The target is a DUF2185 domain-containing protein from Silvimonas.

Target sequence: MASSENQNNEQLDAKYSAHCIVSNRVLKDGARVGFLYREAADRDDDSGWCITAGDESQDYMDDVTNVSYVTLSAVLKCDSTIMNLLDSEVGAEYVRVGSSALFVRA

Starting nanobody, numbered sequentially along the chain: QVQLQESGGGLVQAGGSLRLSCAASGRTDDILGMGWFRQAPGKEREFVATVFFEEDLTVYADFVKGRFTLSRDNAKNMVYLQMNSLKPEDTAVYYCGATARSKSGGRPYLTFYWGQGTQVTVSS

The predicted pose of the binder on its target:
């Protein structure tokens, strides 16, 4: 018997199965997404998205132990406010406005 | 690098007004937006208002409730915060902030620049 939460997670997993690079600030440390951008990808399982809290130093992001390669659904379970942005084309970049749910195109 | 210089802070009685100014200099072409944050003693820094230049979009924190107005110079290097109907609860150090987009090694990233802060004190 699946709860409503389990059914919602199954729907997310099915729709958002492509992978992304995500900062462990978001995935593991509970930070909200603050900056995300989409690059070209050469694999079908890679969405091209790079998703960050936006406050990471360059050295932090350059260290491969500080990022993870996970499904978009895993990131949406951490922060669902980016969902409407994920169908944007390659080259899209977004910045969160203050502490709101609103993003602007960078 | 971007440098931010605040001015306009001071002491004012409750109900009064102050106008804060922030000038940006240096490599300003990469600045996406500028705004204001504040920090009262013993509290975390909190968002007050930000304008994003390309979108011409200004966003205010809920506590502002129309008392503060963020504006900018057409040159995009200056922002102003007009603070009206000031309350003792508005007492804080006010920081100008700028969000810049940069690229290093082909990867875009954000850099946040902060001014030194300007003290606003509202007496009852």
């Amino acid at each position: 018997m699946a709860s409503s939460e389990n059914q919602n997670n199954e729907q997310l997993d099915a729709k958002y199965s492509a992978h992304c690079i995500v900062s462990n600030r978001v995935l593991k440390d509970g930070a909200r997404v603050g900056f995300l951008y989409r690059e070209a990808a050469d694999r079908d399982d890679d969405s091209g998205w790079c998703i960050t809290a936006g406050d990471e130093s360059q050295d932090y992001m350059d260290d491969v132990t500080n990022v993870s390669y996970v499904t978009l659904s895993a990131v949406l379970k951490c922060d669902s406010t980016i969902m409407n942005l994920l169908d944007s084309e390659v080259g899209a970049e977004y910045v969160r406005v203050g502490s709101s749910a609103l993003f602007v195109r960078a | 690098q971007v440098q931010l210089q605040e001015s306009g802070g001071g002491l004012v009685q409750a109900g009064g007004s102050l106008r804060l100014s922030c000038a940006a200099s240096g490599r300003t072409d990469d600045i996406l937006g500028m705004g204001w944050f504040r920090q009262a003693p013993g509290k975390e820094r909190e968002f007050v208002a930000t304008v994003f230049f390309e979108e011409d979009l200004t966003v205010y924190a809920d506590f502002v409730k129309g008392r503060f107005t963020l504006s900018r110079d057409n040159a995009k290097n200056m922002v102003y915060l007009q603070m009206n109907s000031l309350k003792p609860e508005d007492t804080a150090v006010y920081y100008c902030g700028a969000t810049a987009r940069s690229k290093s090694g082909g990867r875009p990233y954000l850099t946040f620049y902060w001014g030194q802060g300007t003290q606003v004190t509202v007496s009852s």

All structures here are computed rather than measured, as is every verdict on whether a mutation strengthens, weakens or maintains binding.

What does Met34Phe + Arg107Leu do to the starting nanobody? The variant is predicted to bind far worse. Met34 in CDR1 has no stable contact to lose, whereas Arg107 in CDR3 forms a salt bridge with the target's Asp62, which leucine cannot make. The variant cannot be placed reliably, so its contacts are unknown.

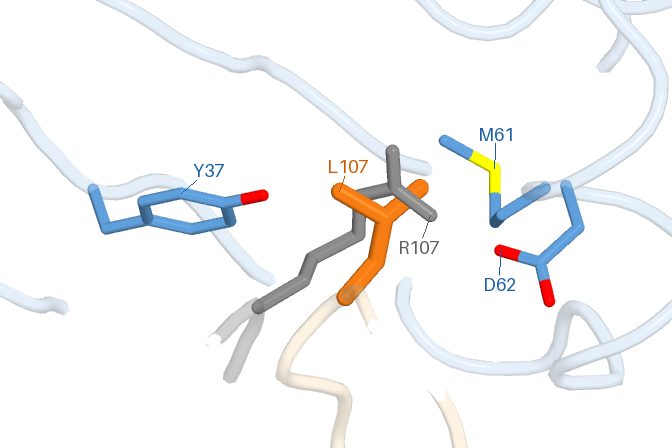
Arg107Leu overlaid on the starting pose near target Tyr37, Met61 and Asp62, with the old side chain gray, the new one orange and target residues blue. Only one of the repeated predictions is pictured each time, with dashes for its possible hydrogen bonds; a bond that most other predictions lack is treated as absent in the text.

And Arg107Leu alone? It too is strongly disfavored by the calculation, again with no dependable pose. This mutation is thus enough for a large loss, perhaps because a short hydrocarbon replaces a long, positive side chain beside acidic target residues.

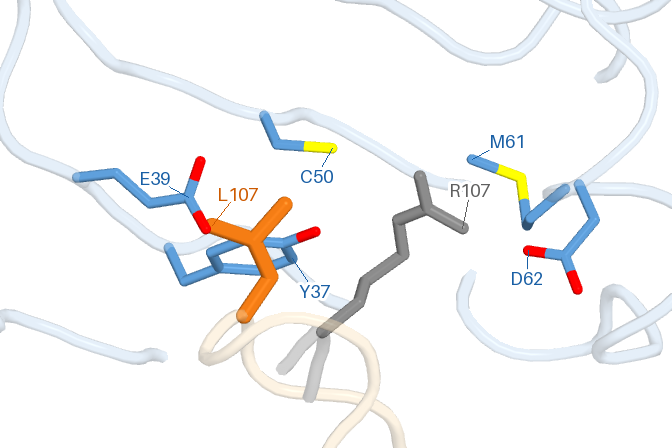
Arg107Leu overlaid on the starting pose near target Tyr37, Glu39, Met61 and Asp62.

How does Phe52Tyr + Arg107Leu fare? It is predicted to impair binding greatly, and its placement is uncertain. Phe52 in CDR2 rests on the target's Val95, Val97 and Val104, and tyrosine keeps that ring. Since Arg107Leu is so costly alone, the variant reveals little about the added hydroxyl.

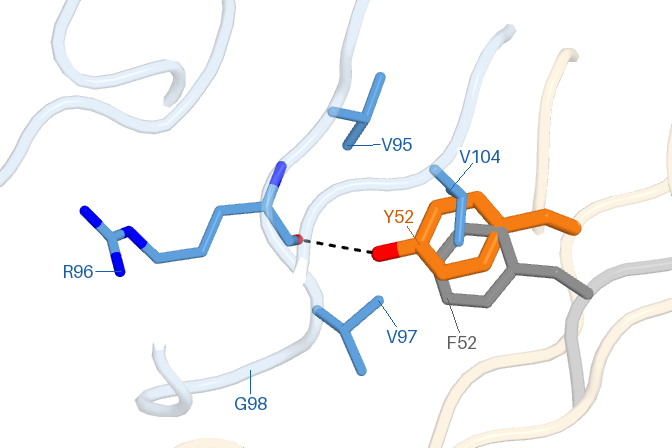
Phe52Tyr beside target Val95, Val97, Gly98 and Val104.

What about Phe52Gln + Tyr109Trp? Predicted binding is far worse, and no clear pose emerges. Glutamine offers the target's valines a polar amide in place of a ring, while tryptophan enlarges the CDR3 side chain lying against the target's Gln58. Either could be responsible.

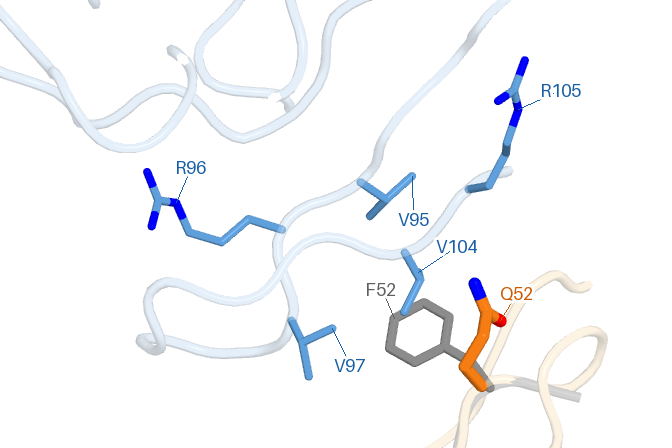
Phe52Gln overlaid on the starting pose near target Val95, Val97 and Val104.

Where does Leu110Val + Phe112Tyr lead? The calculation disfavors it. In the starting CDR3, Leu110 touches the target's Phe35 and Val95, and Phe112 lies over its Gly54. Valine may be too short or the hydroxyl poorly accommodated, but the modelled complex is too uncertain to tell.

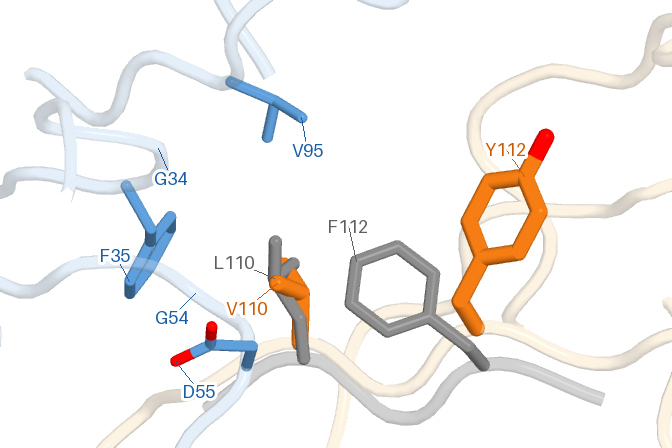
Leu110Val + Phe112Tyr near target Phe35, Gly54 and Val95.

What is the effect of Phe52Tyr + Glu55Gly? This variant is predicted to bind worse and lacks a trustworthy pose. Glycine removes a side chain that leans on the target's Val104 and may loosen CDR2, though its effect cannot be separated from the tyrosine's.

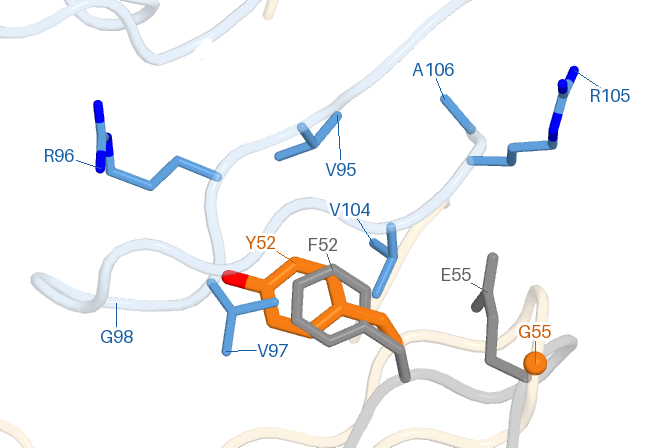
Phe52Tyr + Glu55Gly near target Val95, Val97, Val104 and Arg105.

How does Ser104Gln + Tyr109Asp compare? It is predicted to impair binding severely. Both original residues meet the target's Gln58, the serine through a hydrogen bond and the tyrosine through packing. No reliable pose shows what follows, but a small, negative aspartate is plausibly a poor substitute for a ring.

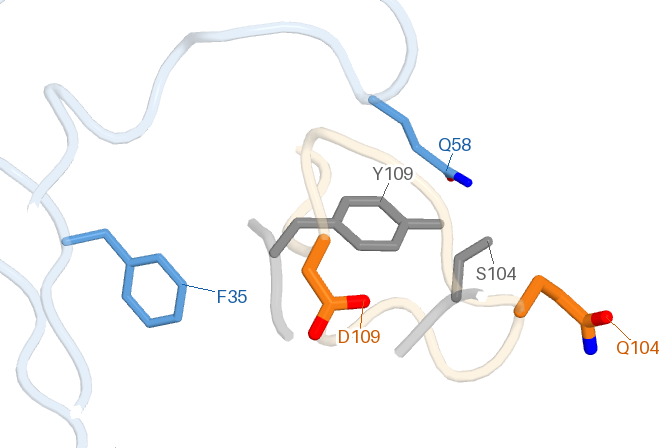
Ser104Gln + Tyr109Asp overlaid on the starting pose near target Phe35 and Gln58.

What happens with Tyr109Phe? It is predicted to bind better and becomes the current lead. Without its hydroxyl, the ring still lies against the target's Gln58 and also reaches Met61, suggesting that this spot suits a nonpolar ring. The binder's Ser102 and the backbone of Lys103 gain hydrogen bonds to target Gln58, and Ser104 gains one to the backbone of target Met61. Meanwhile, the binder's Arg107 trades target Asp62 for Glu39 as its salt-bridge partner, and Pro108 loses touch with target Phe35 and Glu93.

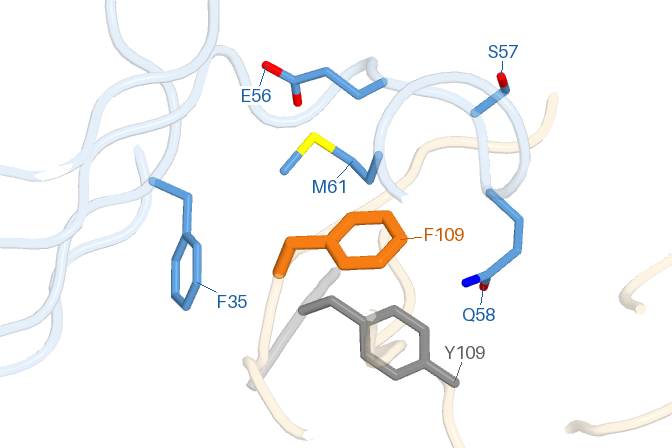
Tyr109Phe beside target Phe35, Gln58 and Met61.

With Phe109 in place, what does Glu55Asp + Arg107Gln do? The calculation strongly disfavors it and settles on no convincing pose. Glu55 only grazes the target's Arg105 and Ala106, while Arg107 pairs with its Glu39. Losing that positive charge is the likelier cause, given the leucine result, although both mutations may contribute.

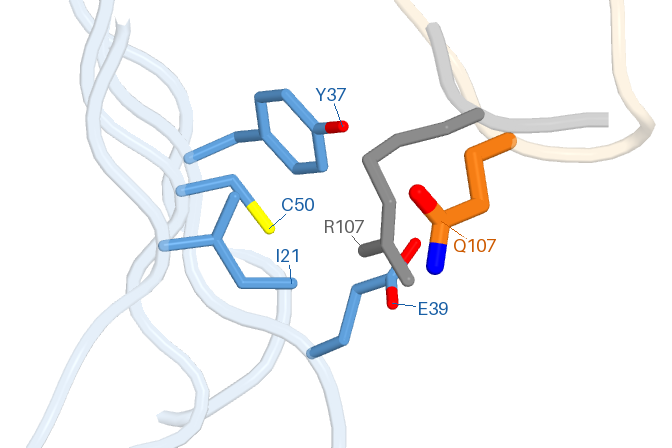
Arg107Gln near target Ile21, Tyr37 and Glu39.

And Glu55Gln + Phe109Arg? The variant is predicted to bind far worse, with its position on the target unresolved. Glutamine neutralizes a peripheral residue, and arginine puts a flexible, charged chain where the ring meets the target's Gln58 and Met61. The lost ring seems the more probable culprit.

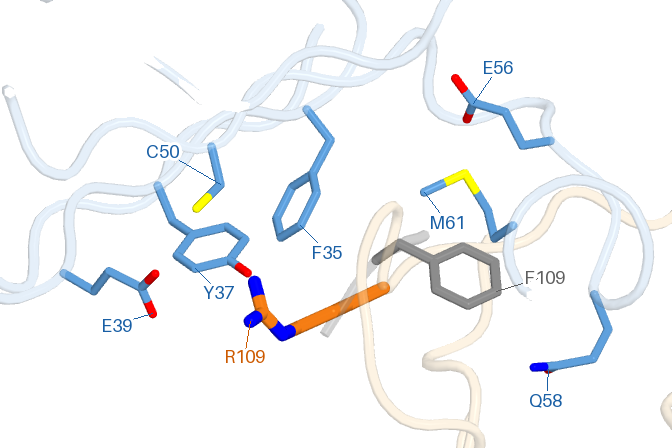
Phe109Arg overlaid on the current lead's pose near target Phe35, Gln58 and Met61.

What comes of Glu54Ala + Pro108Arg? It is predicted to improve binding greatly, and both mutations enter the current lead. Arg108 keeps proline's packing and backbone hydrogen bond with the target's Tyr37, while adding contact with Phe35 and a salt bridge to Glu93. Its long chain can lie along aromatic rings and still deliver a charge. In CDR2, Ala54 touches the target's Ala106, where glutamate had no lasting contact.

The pose also shifts. The binder's Leu32 reaches target Ala106 and its Glu55 bonds to the backbone of target Arg105, while the recently gained hydrogen bonds from binder residues 102 to 104 disappear. Neither mutation can claim the gain alone.

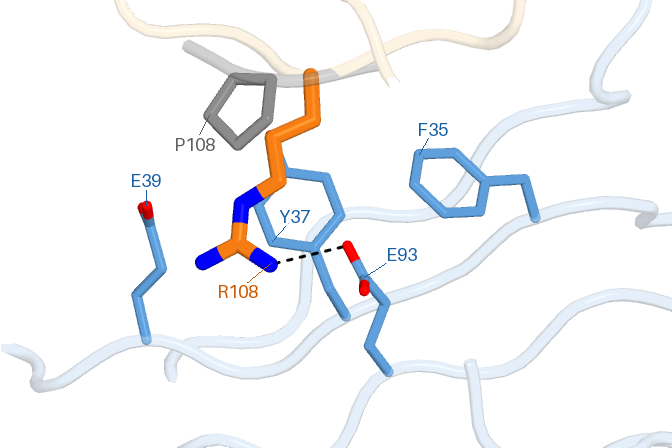
Pro108Arg beside target Phe35, Tyr37 and Glu93.

How does this design respond to Phe52Tyr + Thr111Gln? Predicted binding is essentially unchanged, so the current lead stays. Tyr52 keeps the contacts with the target's Val97 and Val104 and adds a hydrogen bond to the backbone of Gly98. Binder position 111 makes no consistent contact either way. An extra hydrogen bond need not bring a net gain.

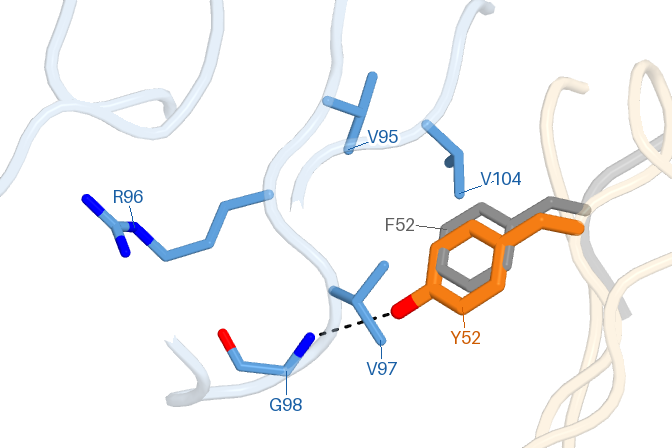
Phe52Tyr beside target Val97, Gly98 and Val104.

What of Glu55Lys + Phe109His? The pair is predicted to impair binding. Lys55 still touches the target's Arg105, now bringing like charges together, but loses Val104 and the backbone hydrogen bond. His109 keeps contact with target Met61 and hydrogen-bonds to Gln58, and the binder's Ser104 gains contacts with both. These additions apparently do not offset the changes at 55, the more polar ring, or both.

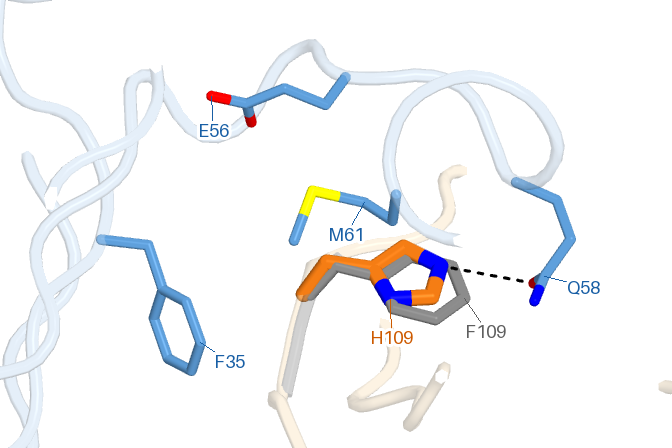
Phe109His beside target Phe35, Gln58 and Met61.

How does Phe52Tyr + Leu110Ile turn out? It is favored by the calculation and becomes the current lead. Tyr52 covers the target's Val95 as well as Val97 and Val104, and again bonds to the Gly98 backbone. Ile110 touches target Phe35 and Gly54, just as leucine did. The binder's Lys103 and Ser104 regain their hydrogen bonds to target Gln58 and Met61, while Glu55 loses its bond to target Arg105. Isoleucine's branching may help seat CDR3, but it is not tested alone.

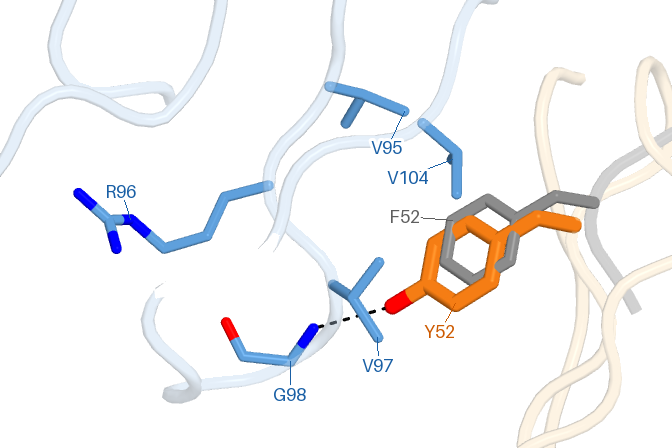
Phe52Tyr beside target Val95, Val97, Gly98 and Val104.

What follows from Glu55Tyr + Arg108Tyr? This variant is predicted to bind worse. Tyr108 holds on to the target's Tyr37 but gives up Phe35 and the Glu93 salt bridge, which a neutral ring cannot form. Tyr55 touches target Arg105 but not Val104, and the binder's Tyr52 slips off Val95. The loss could arise in either loop.

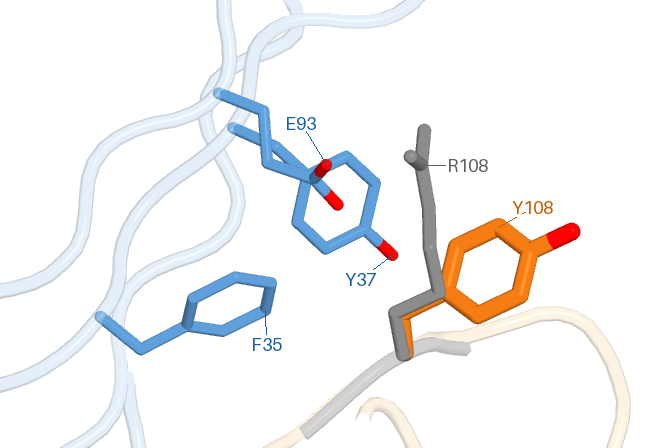
Arg108Tyr beside target Phe35, Tyr37 and Glu93.

What does Tyr52Trp + Ser102Asp bring? The calculation disfavors it. Tryptophan covers the same target valines but lacks the hydrogen bond to Gly98, so a bigger ring finds no new partner. Ser102 only brushes the target's Gln58, and aspartate makes no regular contact, though its charge may be unwelcome near an acidic surface.

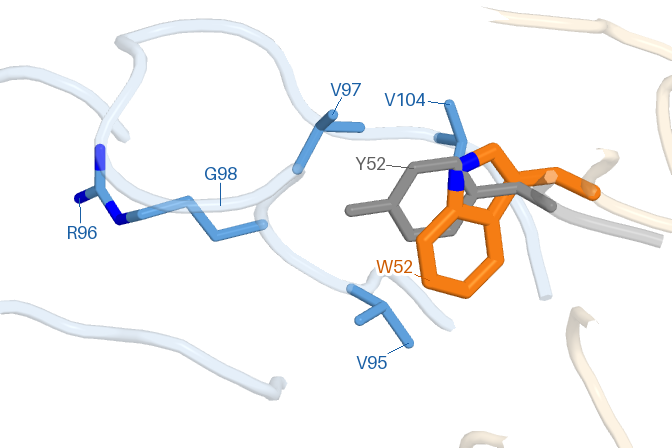
Tyr52Trp beside target Val95, Val97, Gly98 and Val104.

How about Glu55Tyr + Arg107Tyr? Binding is predicted to be far worse. Tyr55 again loses the target's Val104. Arg107 by now rests on target Ile21, and tyrosine keeps that contact and adds Val67. The binder's Ser102 gains a hydrogen bond to target Gln58, while its Arg108 loses Phe35. These contacts hardly explain so large a drop; the charge at 107 may matter even without a persistent salt bridge.

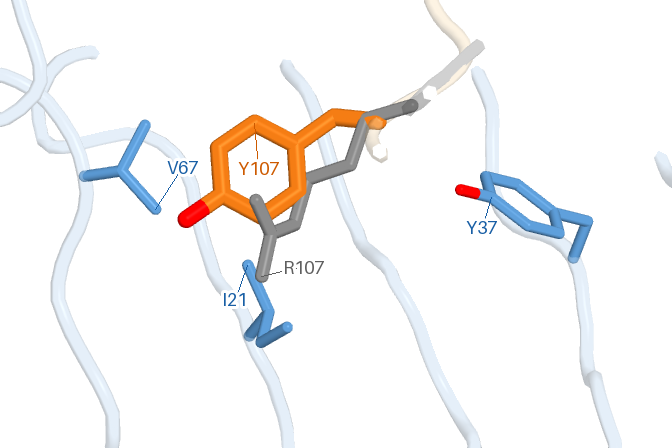
Arg107Tyr beside target Ile21, Tyr37 and Val67.

What does Arg108Ser + Phe109Tyr change? It is predicted to impair binding sharply. Serine retains the contacts with the target's Tyr37 but reaches neither Phe35 nor Glu93. Tyr109 still lies on target Gln58 and Met61, although the binder's Lys103 loses its backbone bond to Gln58. Both mutations undo features of earlier gains, and both probably contribute.

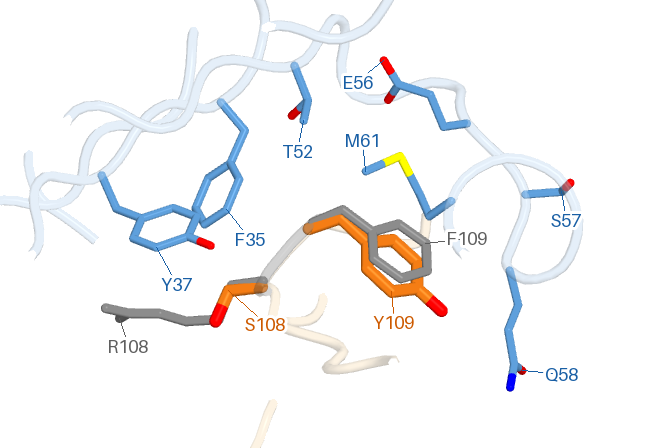
Arg108Ser + Phe109Tyr near target Phe35, Tyr37, Gln58 and Met61.

And Gly105Asn? The calculation rates it about level with the current lead, so it is not kept. Asparagine hydrogen-bonds to the backbone of the target's Asp62, where glycine had no regular partner. The cost of shedding water or losing glycine's flexibility may cancel that benefit.

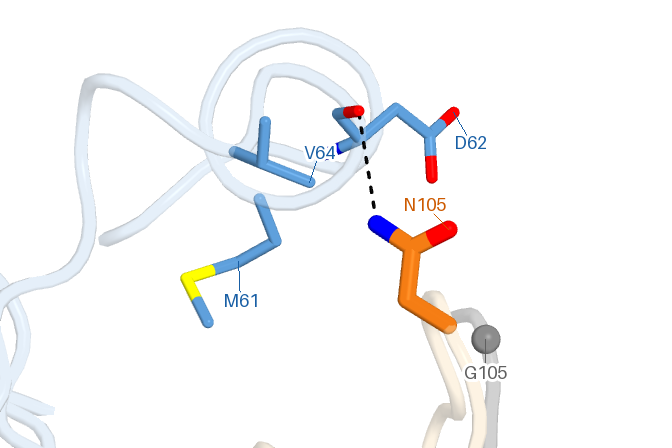
Gly105Asn beside target Met61, Asp62 and Val64.

The best design overall carries Phe52Tyr + Glu54Ala + Pro108Arg + Tyr109Phe + Leu110Ile. It is predicted to bind far better than the starting nanobody, and its interface is modelled with confidence.

Final sequence: QVQLQESGGGLVQAGGSLRLSCAASGRTDDILGMGWFRQAPGKEREFVATVYFAEDLTVYADFVKGRFTLSRDNAKNMVYLQMNSLKPEDTAVYYCGATARSKSGGRRFITFYWGQGTQVTVSS

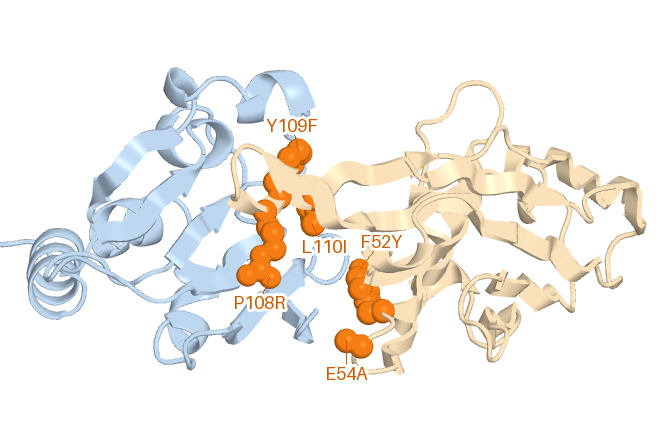
The whole final complex, with the target pale blue, the binder pale orange and side chains that differ from the start as orange spheres.

For this target, the predictions favor a CDR3 that combines positive charge with nonpolar packing. Binder position 108 suits arginine, which lies along the target's Phe35 and Tyr37 and joins the binder's Arg101 in pairing with target Glu93. Arginine is also preferred at 107, beside target Ile21. Position 109 suits phenylalanine against target Gln58 and Met61, and 110 suits isoleucine against target Phe35 and Gly54. The binder's Lys103 backbone and Ser104 add hydrogen bonds around target Gln58, Met61 and Asp62.

In CDR2, the favored combination has tyrosine at 52, covering the target's valines and bonding to its Gly98 backbone, a small alanine at 54 against target Ala106, and glutamate at 55 beside target Val104 and Arg105. The calculations argue against removing either arginine at 107 or 108, putting polar, charged or bulkier side chains at 109, and using glutamine or tryptophan at 52, though most of that evidence comes from paired mutations.